A binder for this site on the nucleoid-associated protein sync_0026 from Synechococcus sp. faces a mixed surface: helices on which aromatic and aliphatic side chains lie among glutamines, flanked by leucine-bearing loops. It has to cover the greasy parts without stranding polar groups away from water. All structures and outcomes here are computed predictions, and none comes from an assay.

Target sequence: MAGFGLPNFGQLTEAFRKAQQIQQDAQKLQEELDAMEIEGNSEDGRASIWLSGNQQPLRVRLDPSLLSEGQEATEAATLAALQSAYERSTGTMKERMEELTGGLNLNLPGMGG

Starting minibinder, 67 residues: SSEIVRLLKEYESKIKDKEEKRAFKKLAKKFERFLEEVEAAGGFLRMVFDRIMAGLKKEVEAALASQ

Predicted complex (target, then binder):
Amino acid sequence: MAGFGLPNFGQLTEAFRKAQQIQQDAQKLQEELDAMEIEGNSEDGRASIWLSGNQQPLRVRLDPSLLSEGQEATEAATLAALQSAYERSTGTMKERMEELTGGLNLNLPGMGG
Amino acid sequence: SSEIVRLLKEYESKIKDKEEKRAFKKLAKKFERFLEEVEAAGGFLRMVFDRIMAGLKKEVEAALASQ
């Protein structure tokens, strides 16, 4: 189409407005993720670790019966709990990111108009 | 991010209508403030902002090419 005046100015304006909305929503989501406490557990539940939705470490809890089984068992359970919490926190973050940006296709359809 | 600011100023210089130029200047000013927030971002916000920045850069480049 032949360009009269600024044929893409309206599209650029709309893309920026959409980006601003996403930025505001992302900041709110970041605050929500920061406030989450996501629990990961070892298989038998005797080790637990909590991470925020942004994967900040918050708490560790070890059942005393686990400590009685010795260092190797305690370390293995603690790692399992950490892996569980990390996977859950990562999954939560990924899901919320997809909800925030999945309908955008910001780089192409919404921006290219 | 300084590349996008440069592209926005280049686009602005090609706007002939005074009212459209003023409207674009307001848009560009808001965008520059947005860039300042992006530079401070980390983690989750950085991933979102990187996608936003890439998309906006493409839009500005396309607009310049169509002029």

Each variant is built on the incumbent, the best design so far, and compared with it. Target residues are labelled as such; all others are the binder's.

L56Y replaces a helix 3 leucine that rests on target A15 and F16. Should it be made, recognition is predicted to continue about unaltered, so the start remains the incumbent. Tyrosine keeps both contacts and reaches target L12, hydrogen-bonding to its backbone. The loss of E37's hydrogen bond to target Q23 may offset that gain.

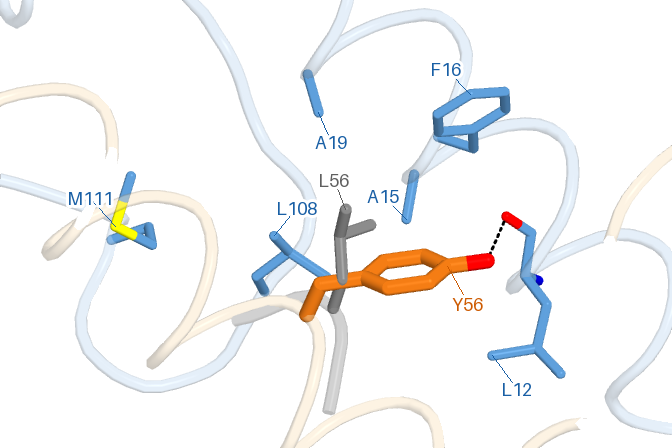
L56Y is shown with the old side chain gray, the new one orange, and target residues including L12, A15 and F16 blue. Dashes in these pictures mark polar contacts in a single prediction; the text counts only contacts that most of the models share.

I15V/L56Y combines that edit with a shortening of the loop isoleucine that touches target L6. This binder is a comparable predicted hit to the incumbent and is not kept. Valine still meets target L6 and tyrosine repeats its contacts, so the missing carbon seems dispensable.

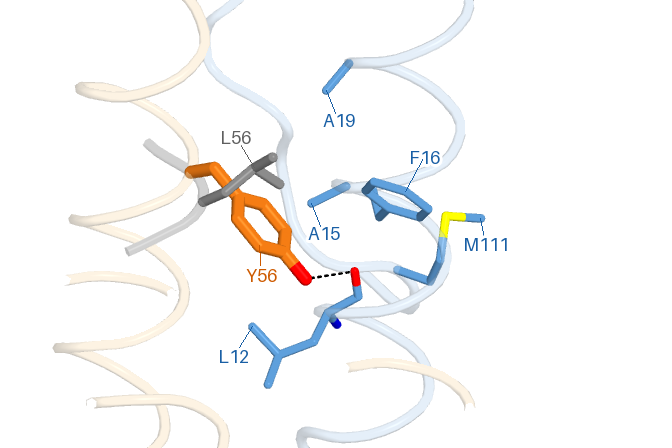
L56Y is seen beside target L12, A15 and F16.

E37Y/L56F changes the same leucine and the helix 2 glutamate that hydrogen-bonds to target Q23 and Q27. Once both are introduced, the modelled interaction persists much as before, and neither is retained. Y37 lies against both glutamines and bonds to target Q27, while F56 covers what leucine did, apparently an even trade.

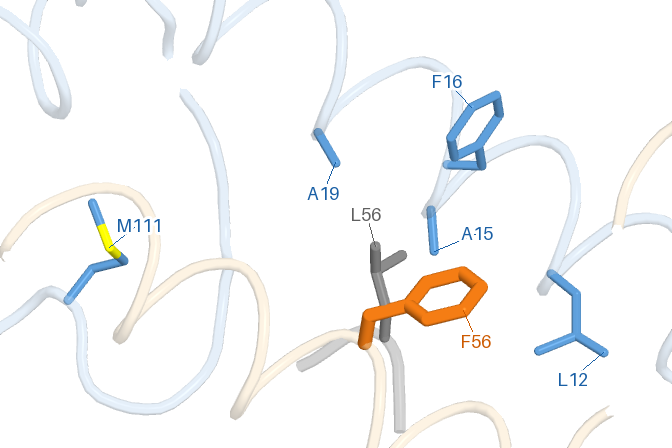
L56F is shown with target A15, F16 and A19.

E37L/I52T alters that glutamate and a helix 3 isoleucine touching target A19, I22 and L106. Should these edits be made, predicted recognition stays about level, and the incumbent stands. L37 touches target Q23 without hydrogen bonds, and T52 retains only target A19. The contacts do not explain why so little changes.

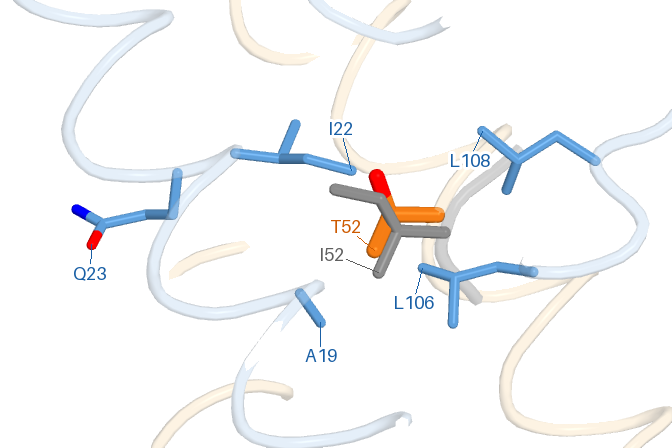
I52T is drawn among target A19, I22 and L106.

F44H/I52F edits the same isoleucine along with helix 3's F44, which nestles among target A26, L29, L33, M93, M97 and L100. The binder is a far weaker predicted hit and is dropped. It cannot be placed reliably on the target, so its contacts are unknown. Polar histidine may suit the greasy patch poorly, or F52 may crowd its neighbors.

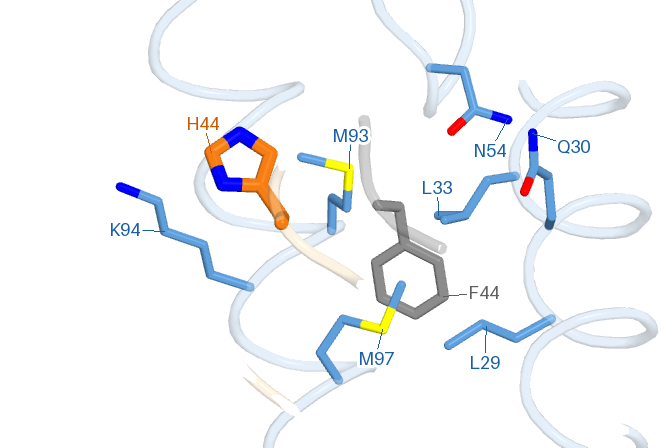
F44H is shown with target L29, L33, M93 and M97.

E37H changes only the glutamate bonded to target Q23 and Q27. Once it is introduced, the computed interaction is essentially unaltered, and the edit is set aside. Histidine merely grazes target Q27, suggesting that the original hydrogen bonds are worth little, perhaps because water can replace them.

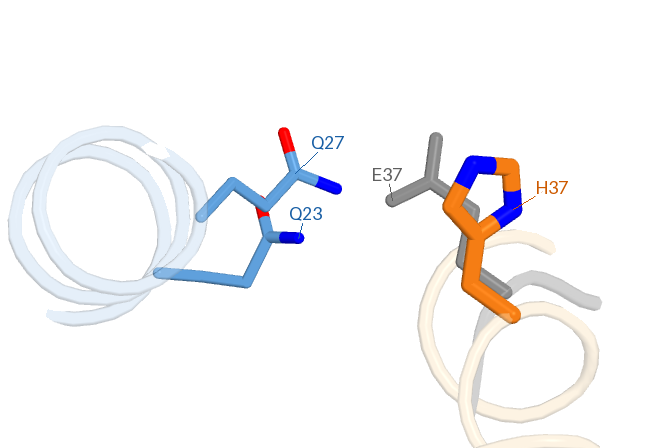
E37H appears alongside target Q23 and Q27.

L56F alone puts a ring in place of the leucine on target A15 and F16. Should it be made, recognition is expected to hold steady, so leucine stays. Phenylalanine touches the same pair, and its extra bulk seems to find no useful new surface.

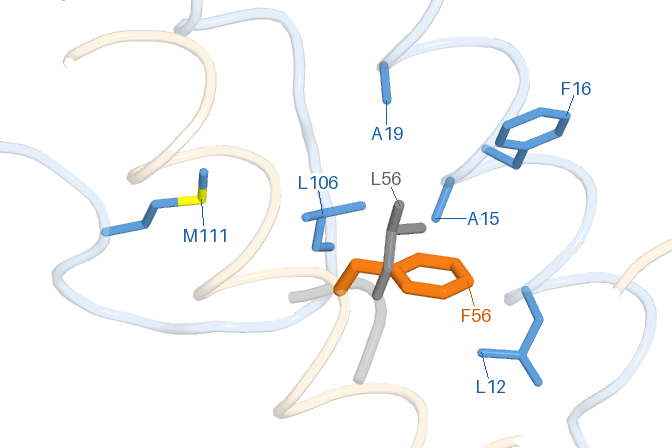
L56F is viewed with target L12, A15, F16 and A19.

A62N replaces a helix 3 alanine that brushes target N8. The result is a comparable predicted hit, and it is not carried forward. Asparagine finds no lasting partner, as might be expected at the fringe of an interface.

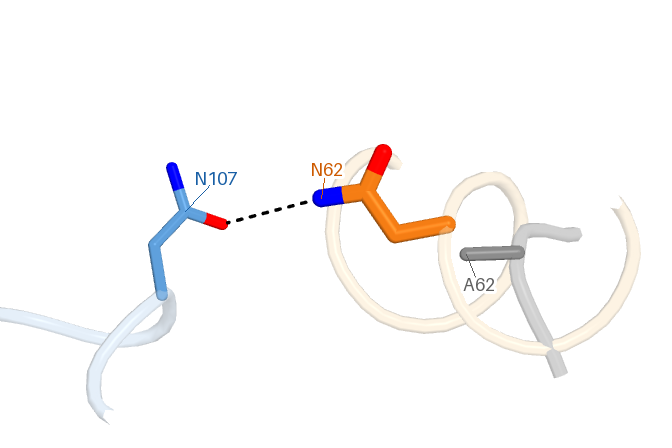
A62N is shown with target N107.

L27F enlarges a helix 2 leucine that touches target F16. Once it is introduced, the modelled interaction strengthens, and this variant becomes the incumbent. The ring spans target F9, L12, T13 and F16, while Y11 gains a hydrogen bond to the backbone of target P7. Phenylalanine probably fills space between the two target rings that leucine leaves open.

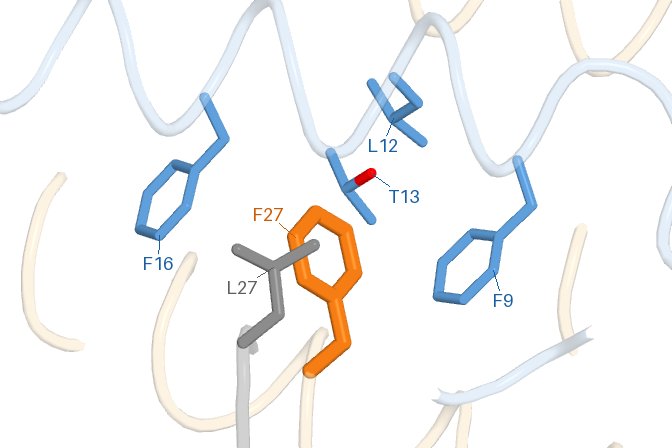
L27F is drawn with target F9, L12, T13 and F16.

L56I swaps the leucine, now against target A15 and A19, for its isomer. Should it be made, predicted recognition deteriorates, so it is rejected. Isoleucine keeps only target A19. Since tyrosine and phenylalanine are tolerated, albeit before L27F, the likely trouble is branching next to the backbone, which changes reach and suits a helix less well than leucine does.

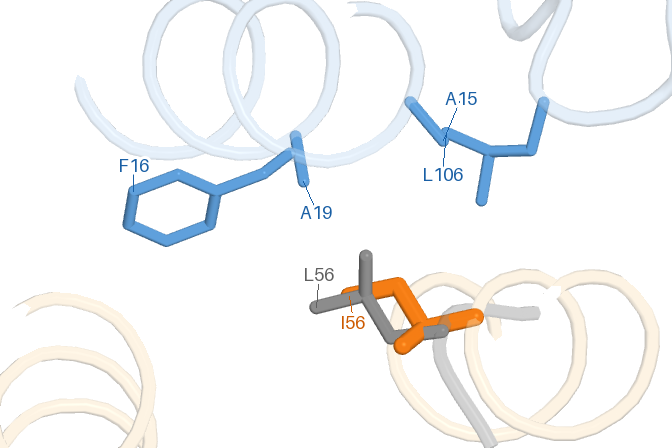
L56I is seen near target A15, F16 and A19.

L45F/R51V/E59R changes three helix 3 residues: L45 touches target A26, Q27 and Q30, R51 target M111, and E59 target A15. This binder is a weaker predicted hit and is discarded. F45 loses target Q27, V51 keeps its contact, and R59 adds a hydrogen bond to the backbone of target L106. F44 also leaves target L33, so the adjacent new ring may disturb it, though no edit is isolated.

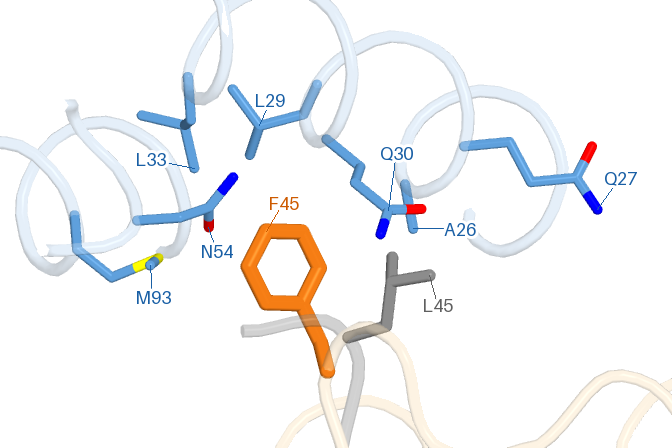
L45F is shown with target A26, Q27, Q30 and L33.

Y11M/S66E replaces a helix 1 tyrosine, which touches target L6 and bonds to the backbone of target P7, and a helix 3 serine bonded to target N8. Once they are introduced, the predicted interaction hardly shifts, and the incumbent remains. M11 meets target L12 and E66 meets target P7. Both hydrogen bonds vanish, suggesting that simple contact can stand in for them.

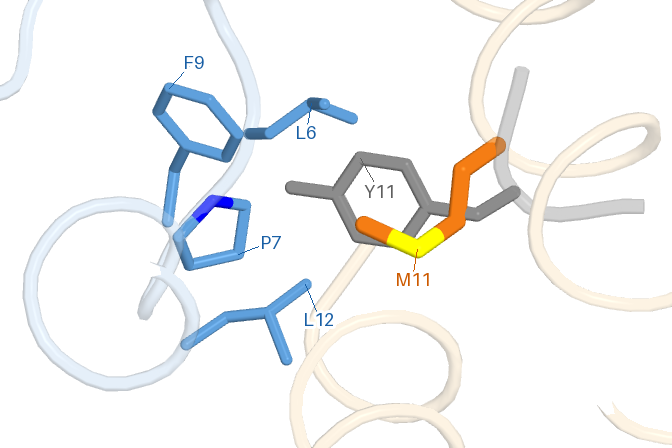
Y11M is drawn beside target L6, P7, F9 and L12.

V38L/R51K/K58L edits a helix 2 valine on target Q23 and two helix 3 residues on target M111 and P109, respectively. Should all three be made, computed recognition improves, and they pass into the incumbent. Each keeps its partner, and K51 adds a hydrogen bond to the backbone of target G110. That bond may help, as may leucine's greater bulk and helix preference relative to valine, but the credit cannot be divided.

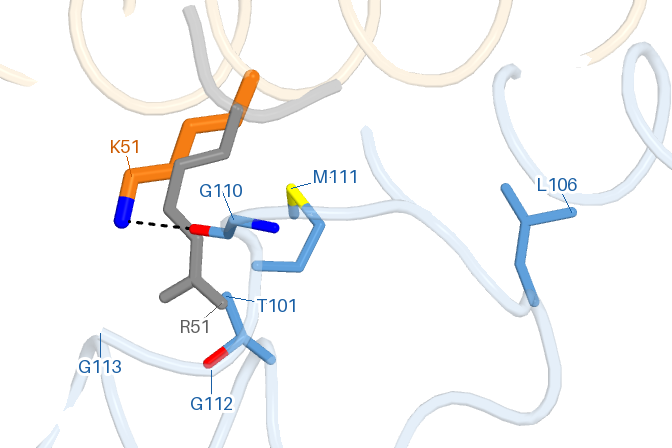
R51K is shown with target T101, G110 and M111.

F49L/K51T/L58I changes helix 3's F49, which lies on target Q23, along with K51 on target G110 and M111 and L58 on target P109. The binder is a weaker predicted hit and is not kept. All three still touch the target, but T51 lacks lysine's hydrogen bond. Two new β-branched residues may also strain the helix.

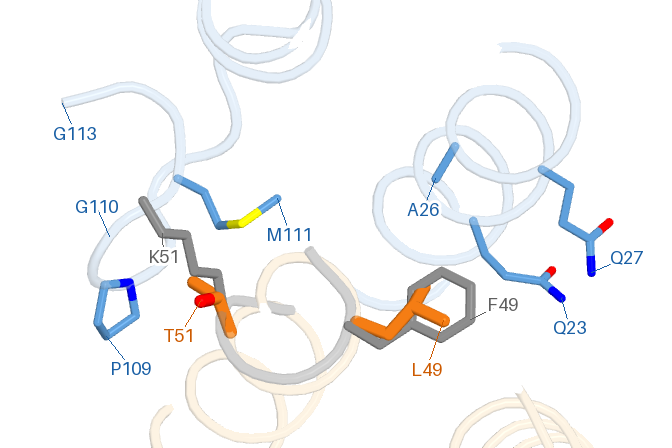
K51T and F49L appear with target Q23, G110 and M111.

L8P/F49V replaces a helix 1 leucine that skims target L12 and the phenylalanine on target Q23. Once both are introduced, the modelled interaction weakens sharply, and the variant is dropped. Neither new residue holds a stable contact. Proline, lacking a backbone NH, plausibly disrupts helix 1, although valine may contribute.

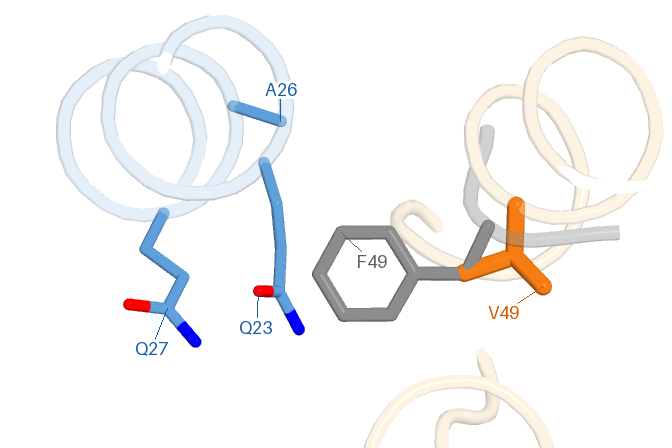
F49V is viewed with target Q23, A26 and Q27.

E20D shortens a helix 2 glutamate next to target L6. Should it be made, recognition is predicted to continue much the same, so glutamate stays. Aspartate preserves both charge and contact, which probably accounts for the tie.

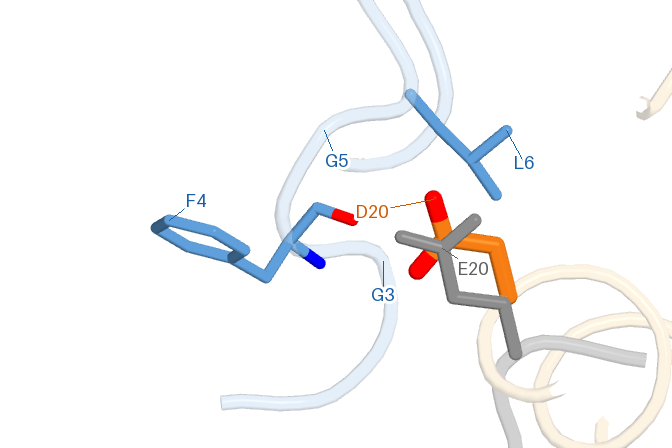
E20D is shown near target F4, G5 and L6.

F49G/G55A removes the ring on target Q23 and adds a methyl to a helix 3 glycine in faint contact with target L108 and P109. This binder is a stronger predicted hit and becomes the incumbent. G49 scarcely reaches target Q23, but A55 settles against target L104 and L106, and F44, M47 and K51 gain target A26, M93 and M97, respectively. Alanine may steady the helix while loss of the ring lets it sit closer; neither edit is tested alone.

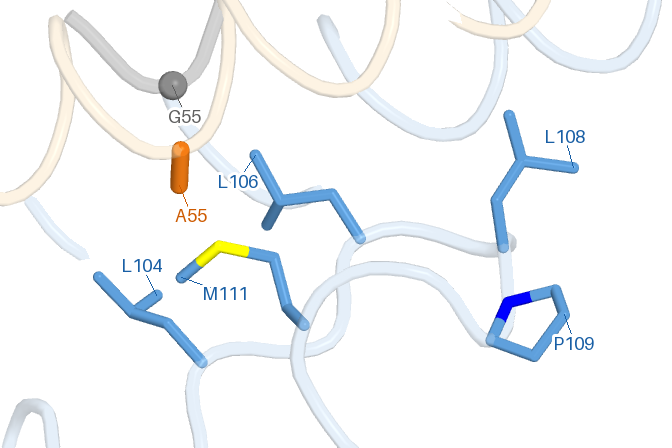
G55A is drawn with target L104, L106, L108 and P109.

L58R replaces a helix 3 leucine that now has no persistent target contact. Once it is introduced, the computed interaction persists about unaltered, and leucine is retained. Arginine only brushes target L104, so its charge probably remains in water.

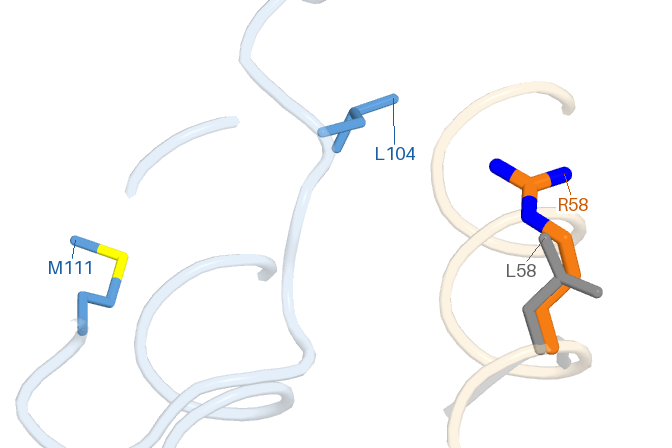
L58R is shown with target L104 and M111.

The best design overall carries L27F/V38L/F49G/R51K/G55A/K58L. It is predicted to bind far better than the start, and its interface is modelled with confidence.

Final sequence: SSEIVRLLKEYESKIKDKEEKRAFKKFAKKFERFLEELEAAGGFLRMVGDKIMAALKLEVEAALASQ

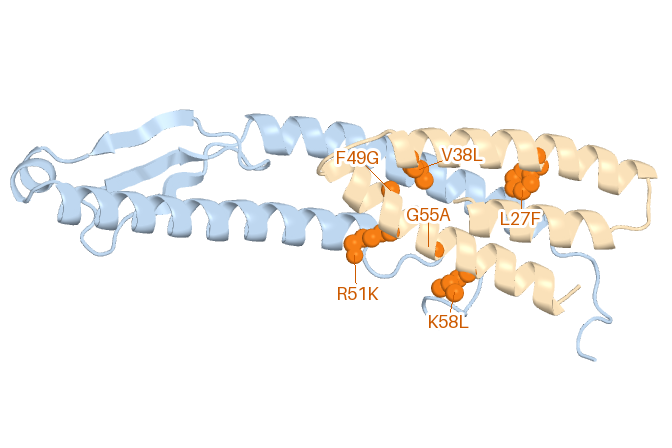
The whole final complex is shown with the target pale blue, the binder pale orange, and side chains that differ from the start as orange spheres.

The predictions favor a largely hydrophobic face built from helices 2 and 3. On helix 2, phenylalanine at 27 reaches from target F9 to F16, with F24, F31 and F34 alongside. On helix 3, F44, L45, M47 and V48 cover the patch around target A26, L29, M93 and M97. I52 meets target A19 and I22, though threonine is tolerated in a paired edit. Alanine at 55, against target L104 and L106, is favored together with glycine at 49, and lysine at 51 together with leucines at 38 and 58. Position 56 accepts leucine or an aromatic ring, while the hydrogen bonds from 11, 37 and 66 appear replaceable.

The predictions disfavor isoleucine at 56. On the less certain evidence of combined edits, they also argue against histidine at 44 with a ring at 52, phenylalanine at 45, β-branched residues at 49 or 51, and proline within helix 1.